# Fitting a minibinder to the helices and strands of a response regulator

This site posed a problem of mixed chemistry. A binder had to cover exposed leucine, isoleucine and methionine side chains while also accommodating the charged groups and backbone hydrogen-bonding sites beside them. The target was a response regulator from Sphaerotilaceae, possibly a single domain of it, and the binder was a helical protein of 76 residues.

Target sequence: MTTSSTESPASATLRGSVLYVEDEPISFIVVEELLSSHPDVRLIRALTGDEGVRLARSEHPDAILLDMHLPDMSGIEVVRRLSEDISAGSFRVVLLTGDRLNIDVLKAMSLGAFEYLIKPVSRQRLEIALQRALDVKARKKPQAES

Starting binder: NSEEEVEELIKLIEIYFEMLEEAFDEKAEEDPELGEIIRNALRILKEFYREMDPDDEEEIEDLVEVMEQFLRRLRR

Predicted complex (target, then binder):
Amino acid sequence: MTTSSTESPASATLRGSVLYVEDEPISFIVVEELLSSHPDVRLIRALTGDEGVRLARSEHPDAILLDMHLPDMSGIEVVRRLSEDISAGSFRVVLLTGDRLNIDVLKAMSLGAFEYLIKPVSRQRLEIALQRALDVKARKKPQAES
Amino acid sequence: NSEEEVEELIKLIEIYFEMLEEAFDEKAEEDPELGEIIRNALRILKEFYREMDPDDEEEIEDLVEVMEQFLRRLRR
């Protein structure tokens, strides 16, 4: 990195660990490929909602990508179980849905989810969402009065 | 009548949007993290409101309930 920031447009440099809760192998491979240009991103996979909750707490990811449809529970239930961790600023949750915006997405948002993306996910939209979600650490500093 | 009930719910939704916008104006400068959360919520709620079926009373009621949950979380 030897060029000045004024020469390049403001580009997202994604860095951190991302927990991806997704049971479909093809969906996971697509996201993995979309993120392959970001070597500072560590992608952690969970195959079920229960595993996602456990890994969110044990691996301390910087952000979570969460499919709305999982084999053992809905994405809403995952967010509900993590709502205290989210409120504490441990990570931001970005939802992945195969449908248009619907009430289930809104319910998950009301429980603390940060953003949603509609599948199939473009590289650009994924990078923008993760850039915002991965910036969690900078935003925890001024919380002395909560 | 269904049309009157929907109209009342729409008025309530509009009040809730005003309350969320006011919360954003009050908090965003002092707490940018909370401001971004409120801004995201407002954007997504408005998108849903714009796209929902105005004849689907159940969906409108669900939106009201969700907005109330957002407002309750902001009181903390």

All structures and outcomes here were computed, with a prediction rather than an assay deciding each comparison.

At the start, the binder's second helix laid Ile44, Leu45 and Phe48 against a hydrophobic patch that included the target's Leu101, Leu106 and Met109, while its Glu36, Asn40 and Arg43 made polar contacts. The third helix ran along the target from Ile103 to Leu111. Each round altered the best design so far, and substitutions were kept only when the prediction improved. Every residue mentioned with a number above 76 belongs to the target.

## The hydrophobic patch and the neighboring strand

In round 1, when the binder had alanine in place of Phe48 and glutamate in place of Phe70, predicted binding went down sharply. Phe48 had covered the target's Leu101, Asn102, Ile103 and Leu106, and Phe70 had rested on Met109 and Ser110. The variant could not be placed reliably. Removing two rings and bringing a charge to a greasy surface probably explained the loss, though the shares could not be separated.

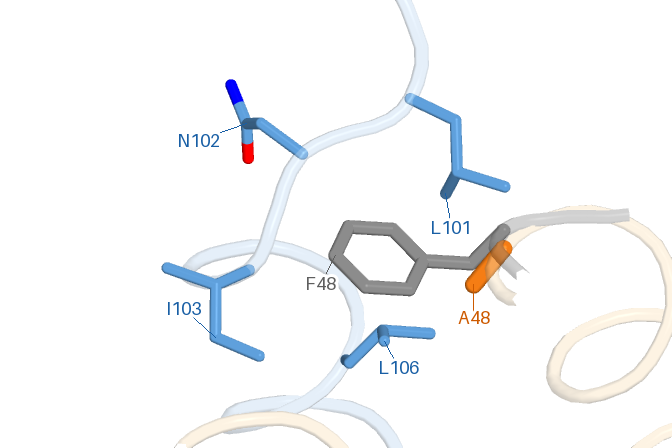
Alanine (orange, new) in place of Phe48 (gray, old), overlaid on the earlier pose, with target Leu101, Asn102, Ile103 and Leu106 in blue. Only one of the repeated predictions is pictured each time, with dashes for its possible hydrogen bonds; some don't hold up in repeat predictions, and the text doesn't count them.

In round 2, predicted binding with methionine in place of Asn40 and tyrosine in place of Val66 was greatly reduced. Asn40 had hydrogen-bonded to the target's Arg132 and Phe114 backbone, while Val66 had nestled against Leu106 and Lys107. No dependable complex emerged, but methionine lacks asparagine's amide, and tyrosine may have been too bulky.

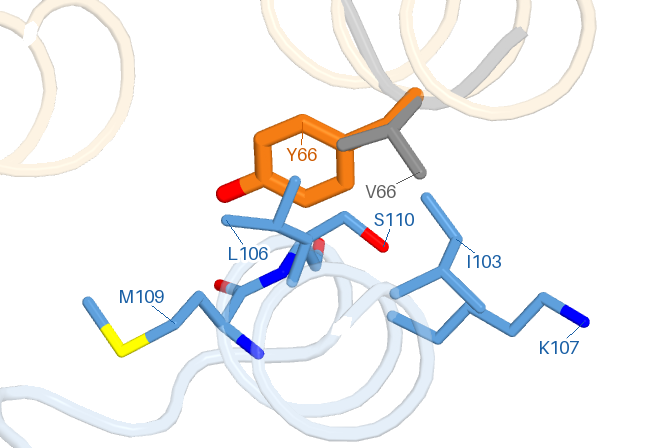
Tyrosine in place of Val66, overlaid on the earlier pose near target Leu106, Lys107 and Ser110.

With leucine in place of Asn40 and histidine in place of Arg43, the binder of round 3 was predicted to fall far below the best design so far. Its position on the target was uncertain. Leucine could not reproduce the amide's hydrogen bonds, and the shorter, mostly neutral histidine was unlikely to keep arginine's salt bridge to the target's Glu115.

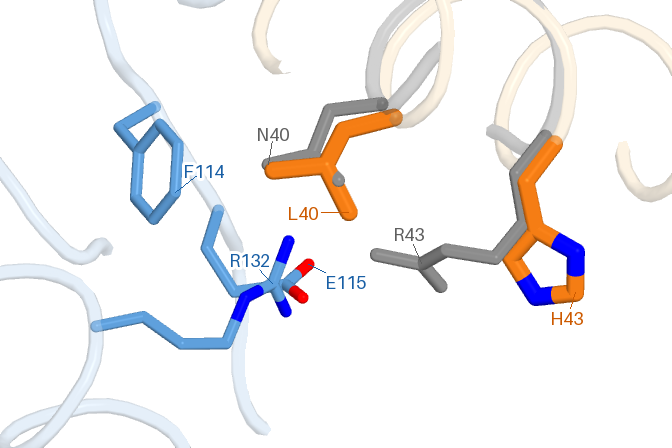
Leucine in place of Asn40 and histidine in place of Arg43, overlaid on the earlier pose beside target Phe114, Glu115 and Arg132.

## The basic rim and the binder's third helix

After round 4 put alanine in place of Glu26 and asparagine in place of Glu33, the binder was predicted to hold on more tightly, and both substitutions were carried forward. Position 26 made no lasting target contact in either form. Asn33 stayed against the target's Arg139 and exchanged a hydrogen bond to the Lys140 backbone for one to Arg92, plus a backbone-to-backbone bond with Ala138. Elsewhere, binder Asp31 settled against Lys141 and Ile37 against Gly112, while Gln69 lost its bond to Ser110 and Phe70 left Met109. The shorter amide may have seated this end of the second helix better, although an indirect contribution from Ala26 remained possible.

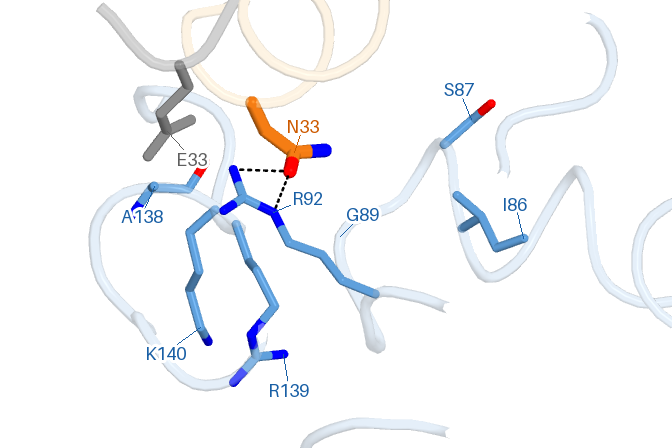
Asparagine in place of Glu33, with target Arg92, Ala138, Arg139 and Lys140.

When round 5 put alanine in place of Val66 and methionine in place of Phe70, computed binding dropped steeply. Ala66 still touched the target's Leu106 but no longer reached Lys107, whereas Met70 kept the contact with Ser110. Binder Asp31 also came away from Lys141. Thinner packing along the third helix was a plausible cause.

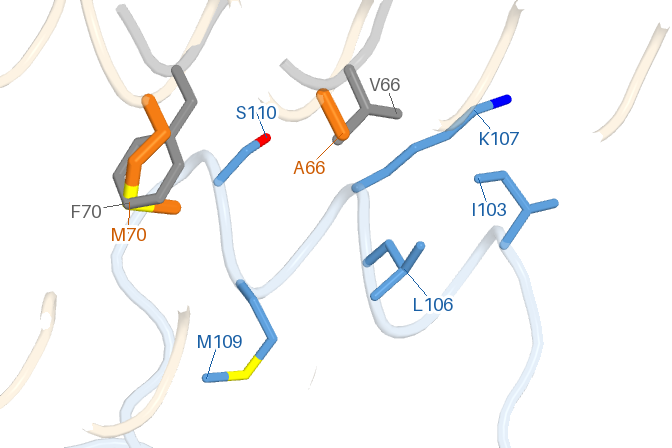
Alanine in place of Val66 and methionine in place of Phe70, with target Leu106, Lys107 and Ser110.

Modelled binding in round 6, with glutamate in place of Asn33 and tryptophan in place of Val66, was much weaker. No trustworthy arrangement was found. Glutamate at 33 had been compatible with the starting complex, so suspicion fell more on forcing a large indole into valine's spot against the target's Leu106 and Lys107.

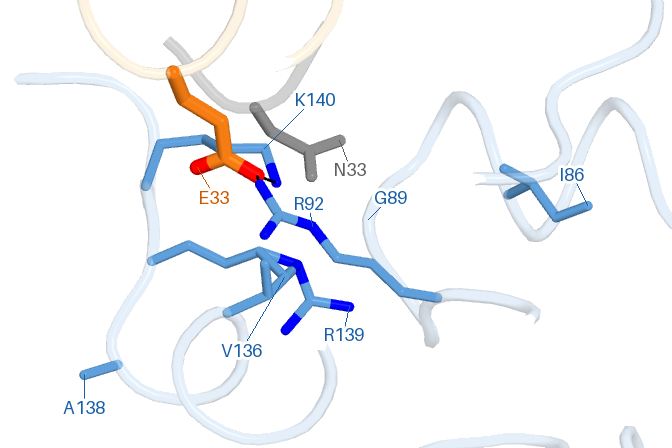
Glutamate in place of Asn33, with target Arg92, Ala138 and Arg139.

With tyrosine in place of Glu36 and lysine in place of Leu45, the binder of round 7 underperformed the best design so far in the prediction. Tyr36 lay against the target's Arg92 and Phe114 but gave up glutamate's salt bridges to Arg92 and Arg132, and binder Asn33 lost its contacts with Arg92 and Arg139. Lys45 stayed on Leu106 and added a hydrogen bond to Ser110, apparently too little to compensate.

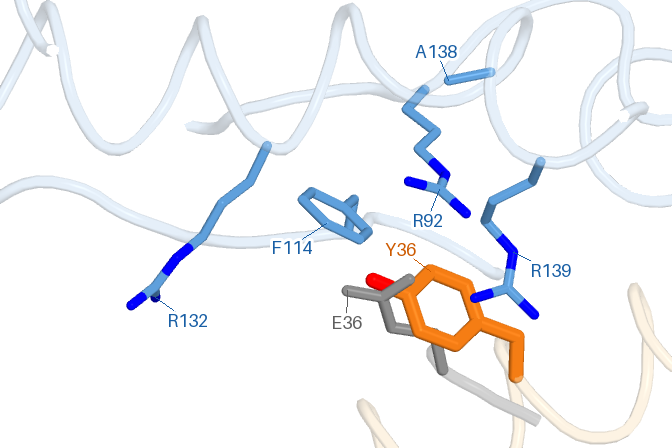
Tyrosine in place of Glu36, with target Arg92, Phe114, Arg132 and Arg139.

After round 8 put tyrosine in place of Glu36 and serine in place of Leu63, the predicted grip was far looser. Both salt bridges vanished again, as did the packing of binder Asp31 and Ile37 on the target. Position 63 only grazed the target before and after, so any added cost of serine may have arisen within the binder's own fold.

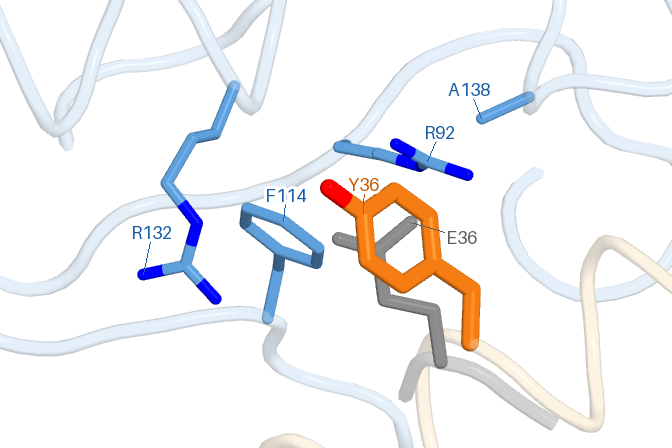
Tyrosine in place of Glu36, with target Arg92, Phe114, Arg132 and Ala138.

## The edges of the interface

When round 9 put arginine in place of Glu30 and tyrosine in place of Glu47, predicted binding fell a long way. Arg30 lost a faint contact with the target's Pro142, and Tyr47 leaned on Leu101 as glutamate had. Binder Asp31 left Lys141, while Val66 gained Ile103. These modest shifts did not explain so large a drop.

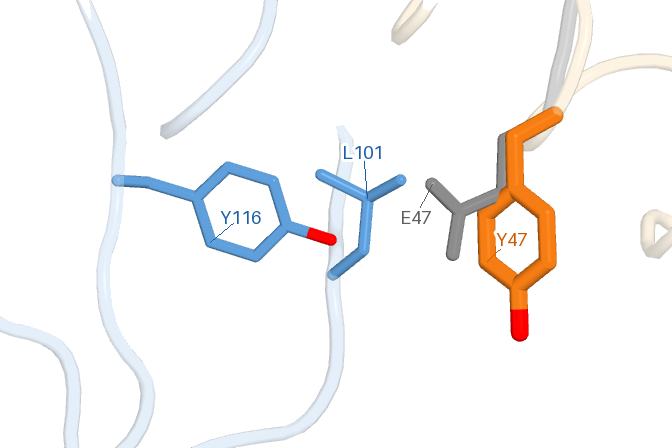
Tyrosine in place of Glu47, with target Leu101 and Tyr116.

Expected binding in round 10, with histidine in place of Asn33 and glutamine in place of Glu47, was reduced. His33 spread over the target's Ala138, Arg139 and Lys140 and bonded to the Ala138 backbone, but now engaged Arg92 through its own backbone. Gln47 remained on Leu101. Losing asparagine's side-chain bond, the charge at 47 or the Asp31 packing could each have mattered; broader contact alone was no guarantee of a gain.

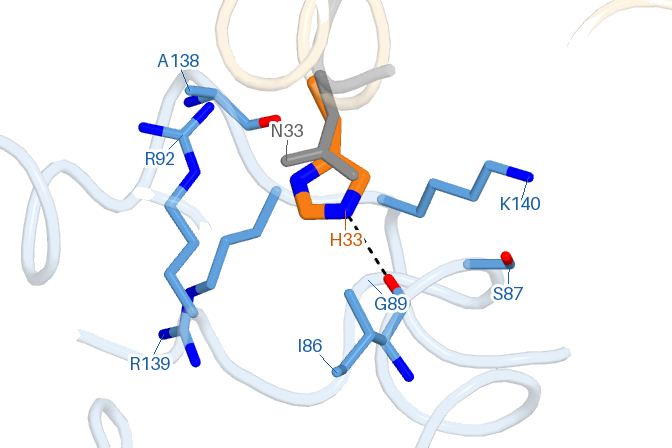
Histidine in place of Asn33, with target Arg92, Ala138, Arg139 and Lys140.

With isoleucine in place of Leu63 and lysine in place of Arg73, the binder of round 11 was predicted to trail the best design so far by a wide margin. Position 63 remained peripheral. Arg73 had hydrogen-bonded to the target's Ser110 backbone and rested on Leu111, whereas lysine scarcely reached either. This suggested that arginine's length and guanidinium group offered something that charge alone did not.

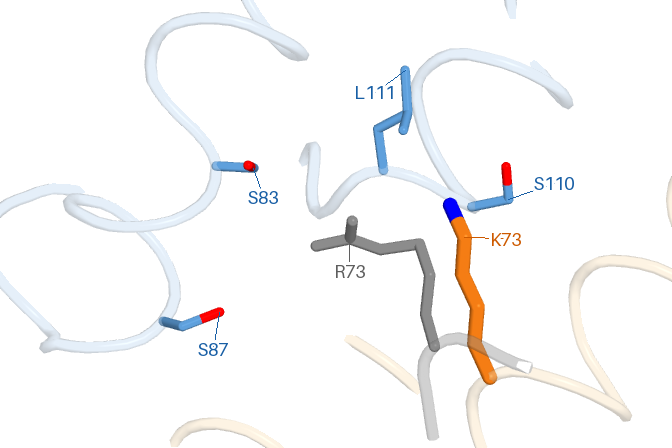
Lysine in place of Arg73, with target Ser83, Ser87, Ser110 and Leu111.

After round 12 put asparagine in place of Asp31 and valine in place of Leu63, the modelled binder held on about as tightly as before, and neither was kept. Asn31 gave up the packing and salt bridge with the target's Lys141 and merely brushed Ser87, while Val63 skimmed Ile103. The Lys141 contact therefore looked dispensable, and a poor explanation for earlier losses.

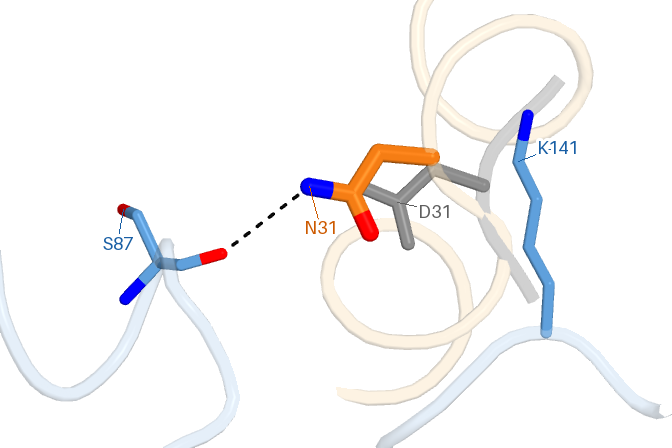
Asparagine in place of Asp31, with target Ser87 and Lys141.

## Charge pairs and the face around Leu106

When round 13 put lysine in place of Glu36 and glutamine in place of Leu45, computed binding went down. Lys36 set a positive charge beside the target's Arg92, turning attraction into likely repulsion, and binder Asn40 lost its bond to Arg132. Gln45 traded packing against Leu106 for a hydrogen bond to Ser110, which may also have contributed.

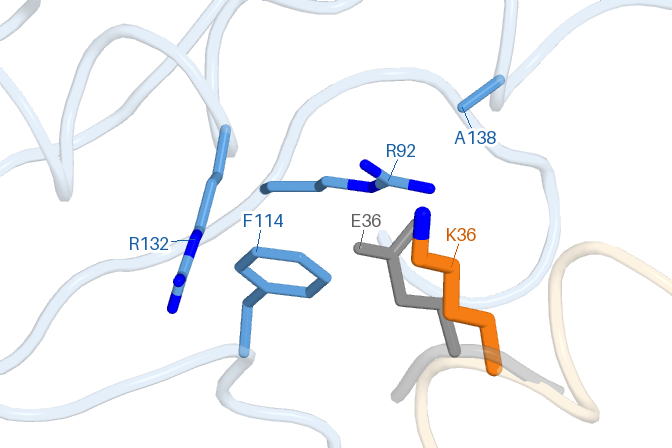
Lysine in place of Glu36, with target Arg92, Phe114 and Arg132.

Predicted binding in round 14, with glycine in place of Phe48 and tyrosine in place of Arg73, was severely reduced. The complex could not be modelled with confidence. Glycine removed the ring covering the target's hydrophobic patch and tends to destabilize helices, while tyrosine was unlikely to mimic arginine at the Ser110 backbone.

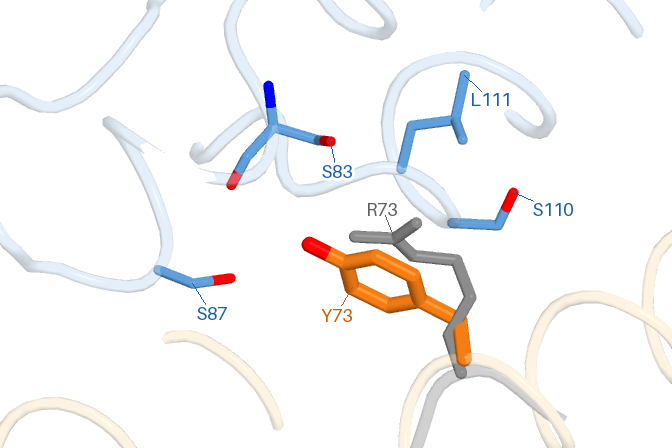
Tyrosine in place of Arg73, overlaid on the earlier pose near target Ser110 and Leu111.

With alanine in place of Arg43 and methionine in place of Leu45, the binder of round 15 roughly matched the best design so far in predicted binding, and was not carried forward. Met45 preserved the contact with the target's Leu106, which binder Ile44 now also reached. Ala43 lost the Glu115 salt bridge but removed a positive charge near Arg132, and the two effects may have cancelled.

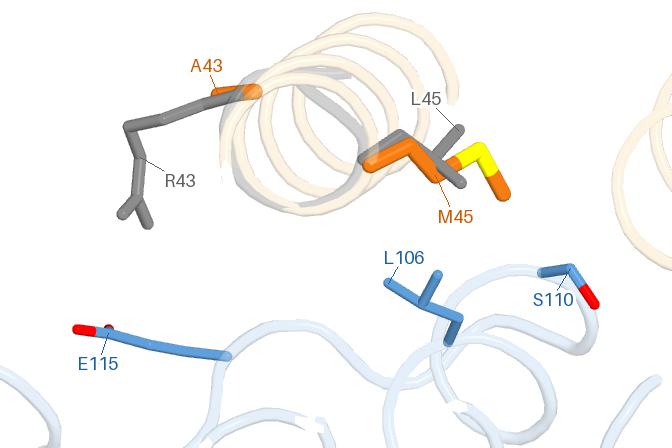
Alanine in place of Arg43 and methionine in place of Leu45, with target Leu106, Ser110 and Glu115.

## The target surface from Met109 to Tyr116

After round 16 put methionine in place of Phe70 and tryptophan in place of Leu74, the binder was expected to hold on more tightly, and both substitutions were kept. Leu74 had made no stable target contact, but the larger tryptophan reached Ser110, and Met70 lay against both Met109 and Ser110. Binder Val66 gained Ile103, while Asn40 lost Arg132 and Asp31 its packing on Lys141. Because Met70 had also appeared in the much weaker design of round 5, any benefit probably depended on its neighbors.

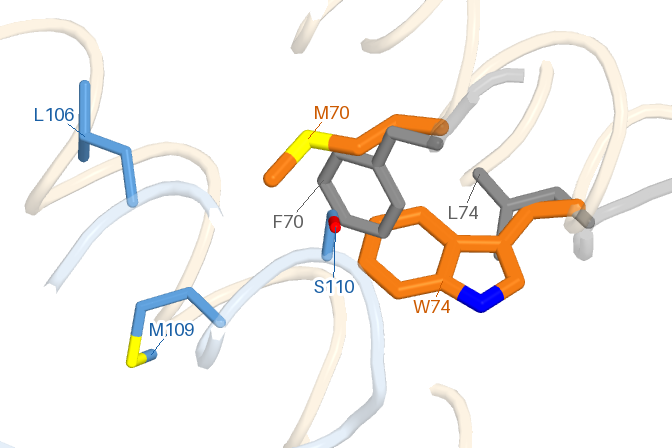
Methionine in place of Phe70 and tryptophan in place of Leu74, with target Leu106, Met109 and Ser110.

When round 17 put tyrosine in place of Pro32 and leucine in place of Asn40, predicted binding plunged. No reliable complex formed in the model. Pro32 had hardly touched the target's Lys140, though it may have shaped the start of the binder's second helix. Once again, a large loss accompanied removal of the amide that bonded to the Phe114 backbone.

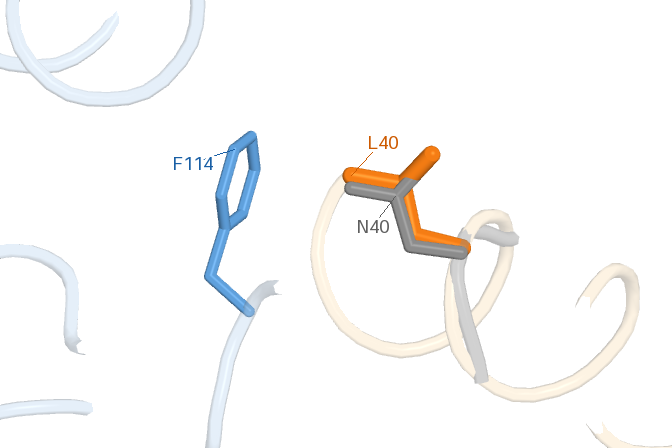
Leucine in place of Asn40, with target Phe114.

Computed binding in round 18, with alanine in place of Ile44 and arginine in place of Glu68, was improved, and both were retained. Ala44 kept the target's Met109 and Tyr116 but let go of Leu101, while position 68 had no persistent target contact either way. Binder Val66 lost Ile103, and Met70 lost Met109. The contacts did not explain the gain; relief of crowding or altered charge on the binder were only possibilities.

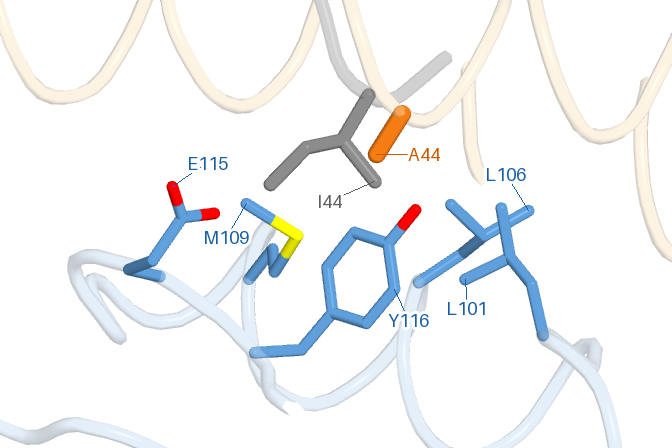
Alanine in place of Ile44, with target Leu101, Met109 and Tyr116.

## The whole interface

The design from round 18 was the best overall, with a confidently modelled interface and far better predicted binding than the start. It carried Ala26, Asn33, Ala44, Arg68, Met70 and Trp74.

Final binder: NSEEEVEELIKLIEIYFEMLEEAFDAKAEEDPNLGEIIRNALRALKEFYREMDPDDEEEIEDLVEVMRQMLRRWRR

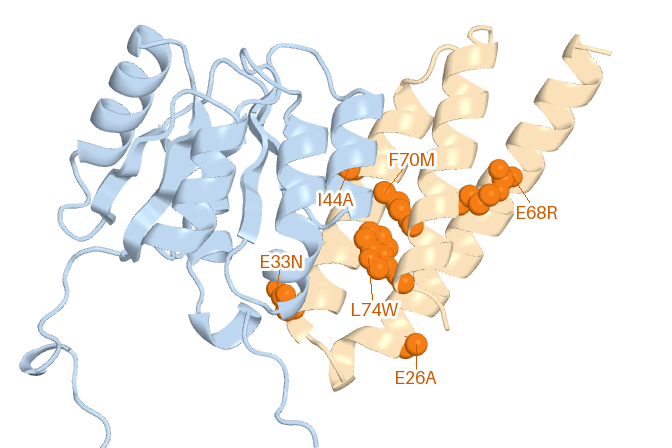
The final complex, with the target in pale blue, the binder in pale orange and side chains that differ from the start as orange spheres.

Since substitutions came in pairs, the preferences at single positions remained inferences. On the hydrophobic side, the predictions favored a binder with phenylalanine at 48 over the target's Leu101, Ile103 and Leu106, a compact valine at 66, and leucine or methionine at 45. Alanine sufficed at 44, and methionine at 70 together with tryptophan at 74 suited the surface around the target's Ser110.

On the polar side, they favored asparagine at 40 for the target's Phe114 backbone, asparagine at 33 and glutamate at 36 for Arg92, and arginine at 73 beside Leu111. The salt bridges from binder positions 31 and 43 appeared optional. The predictions argued against stripping the ring from 48, making 40 hydrophobic, removing or reversing the charge at 36, replacing Arg73, or giving 66 either alanine or a bulky aromatic side chain.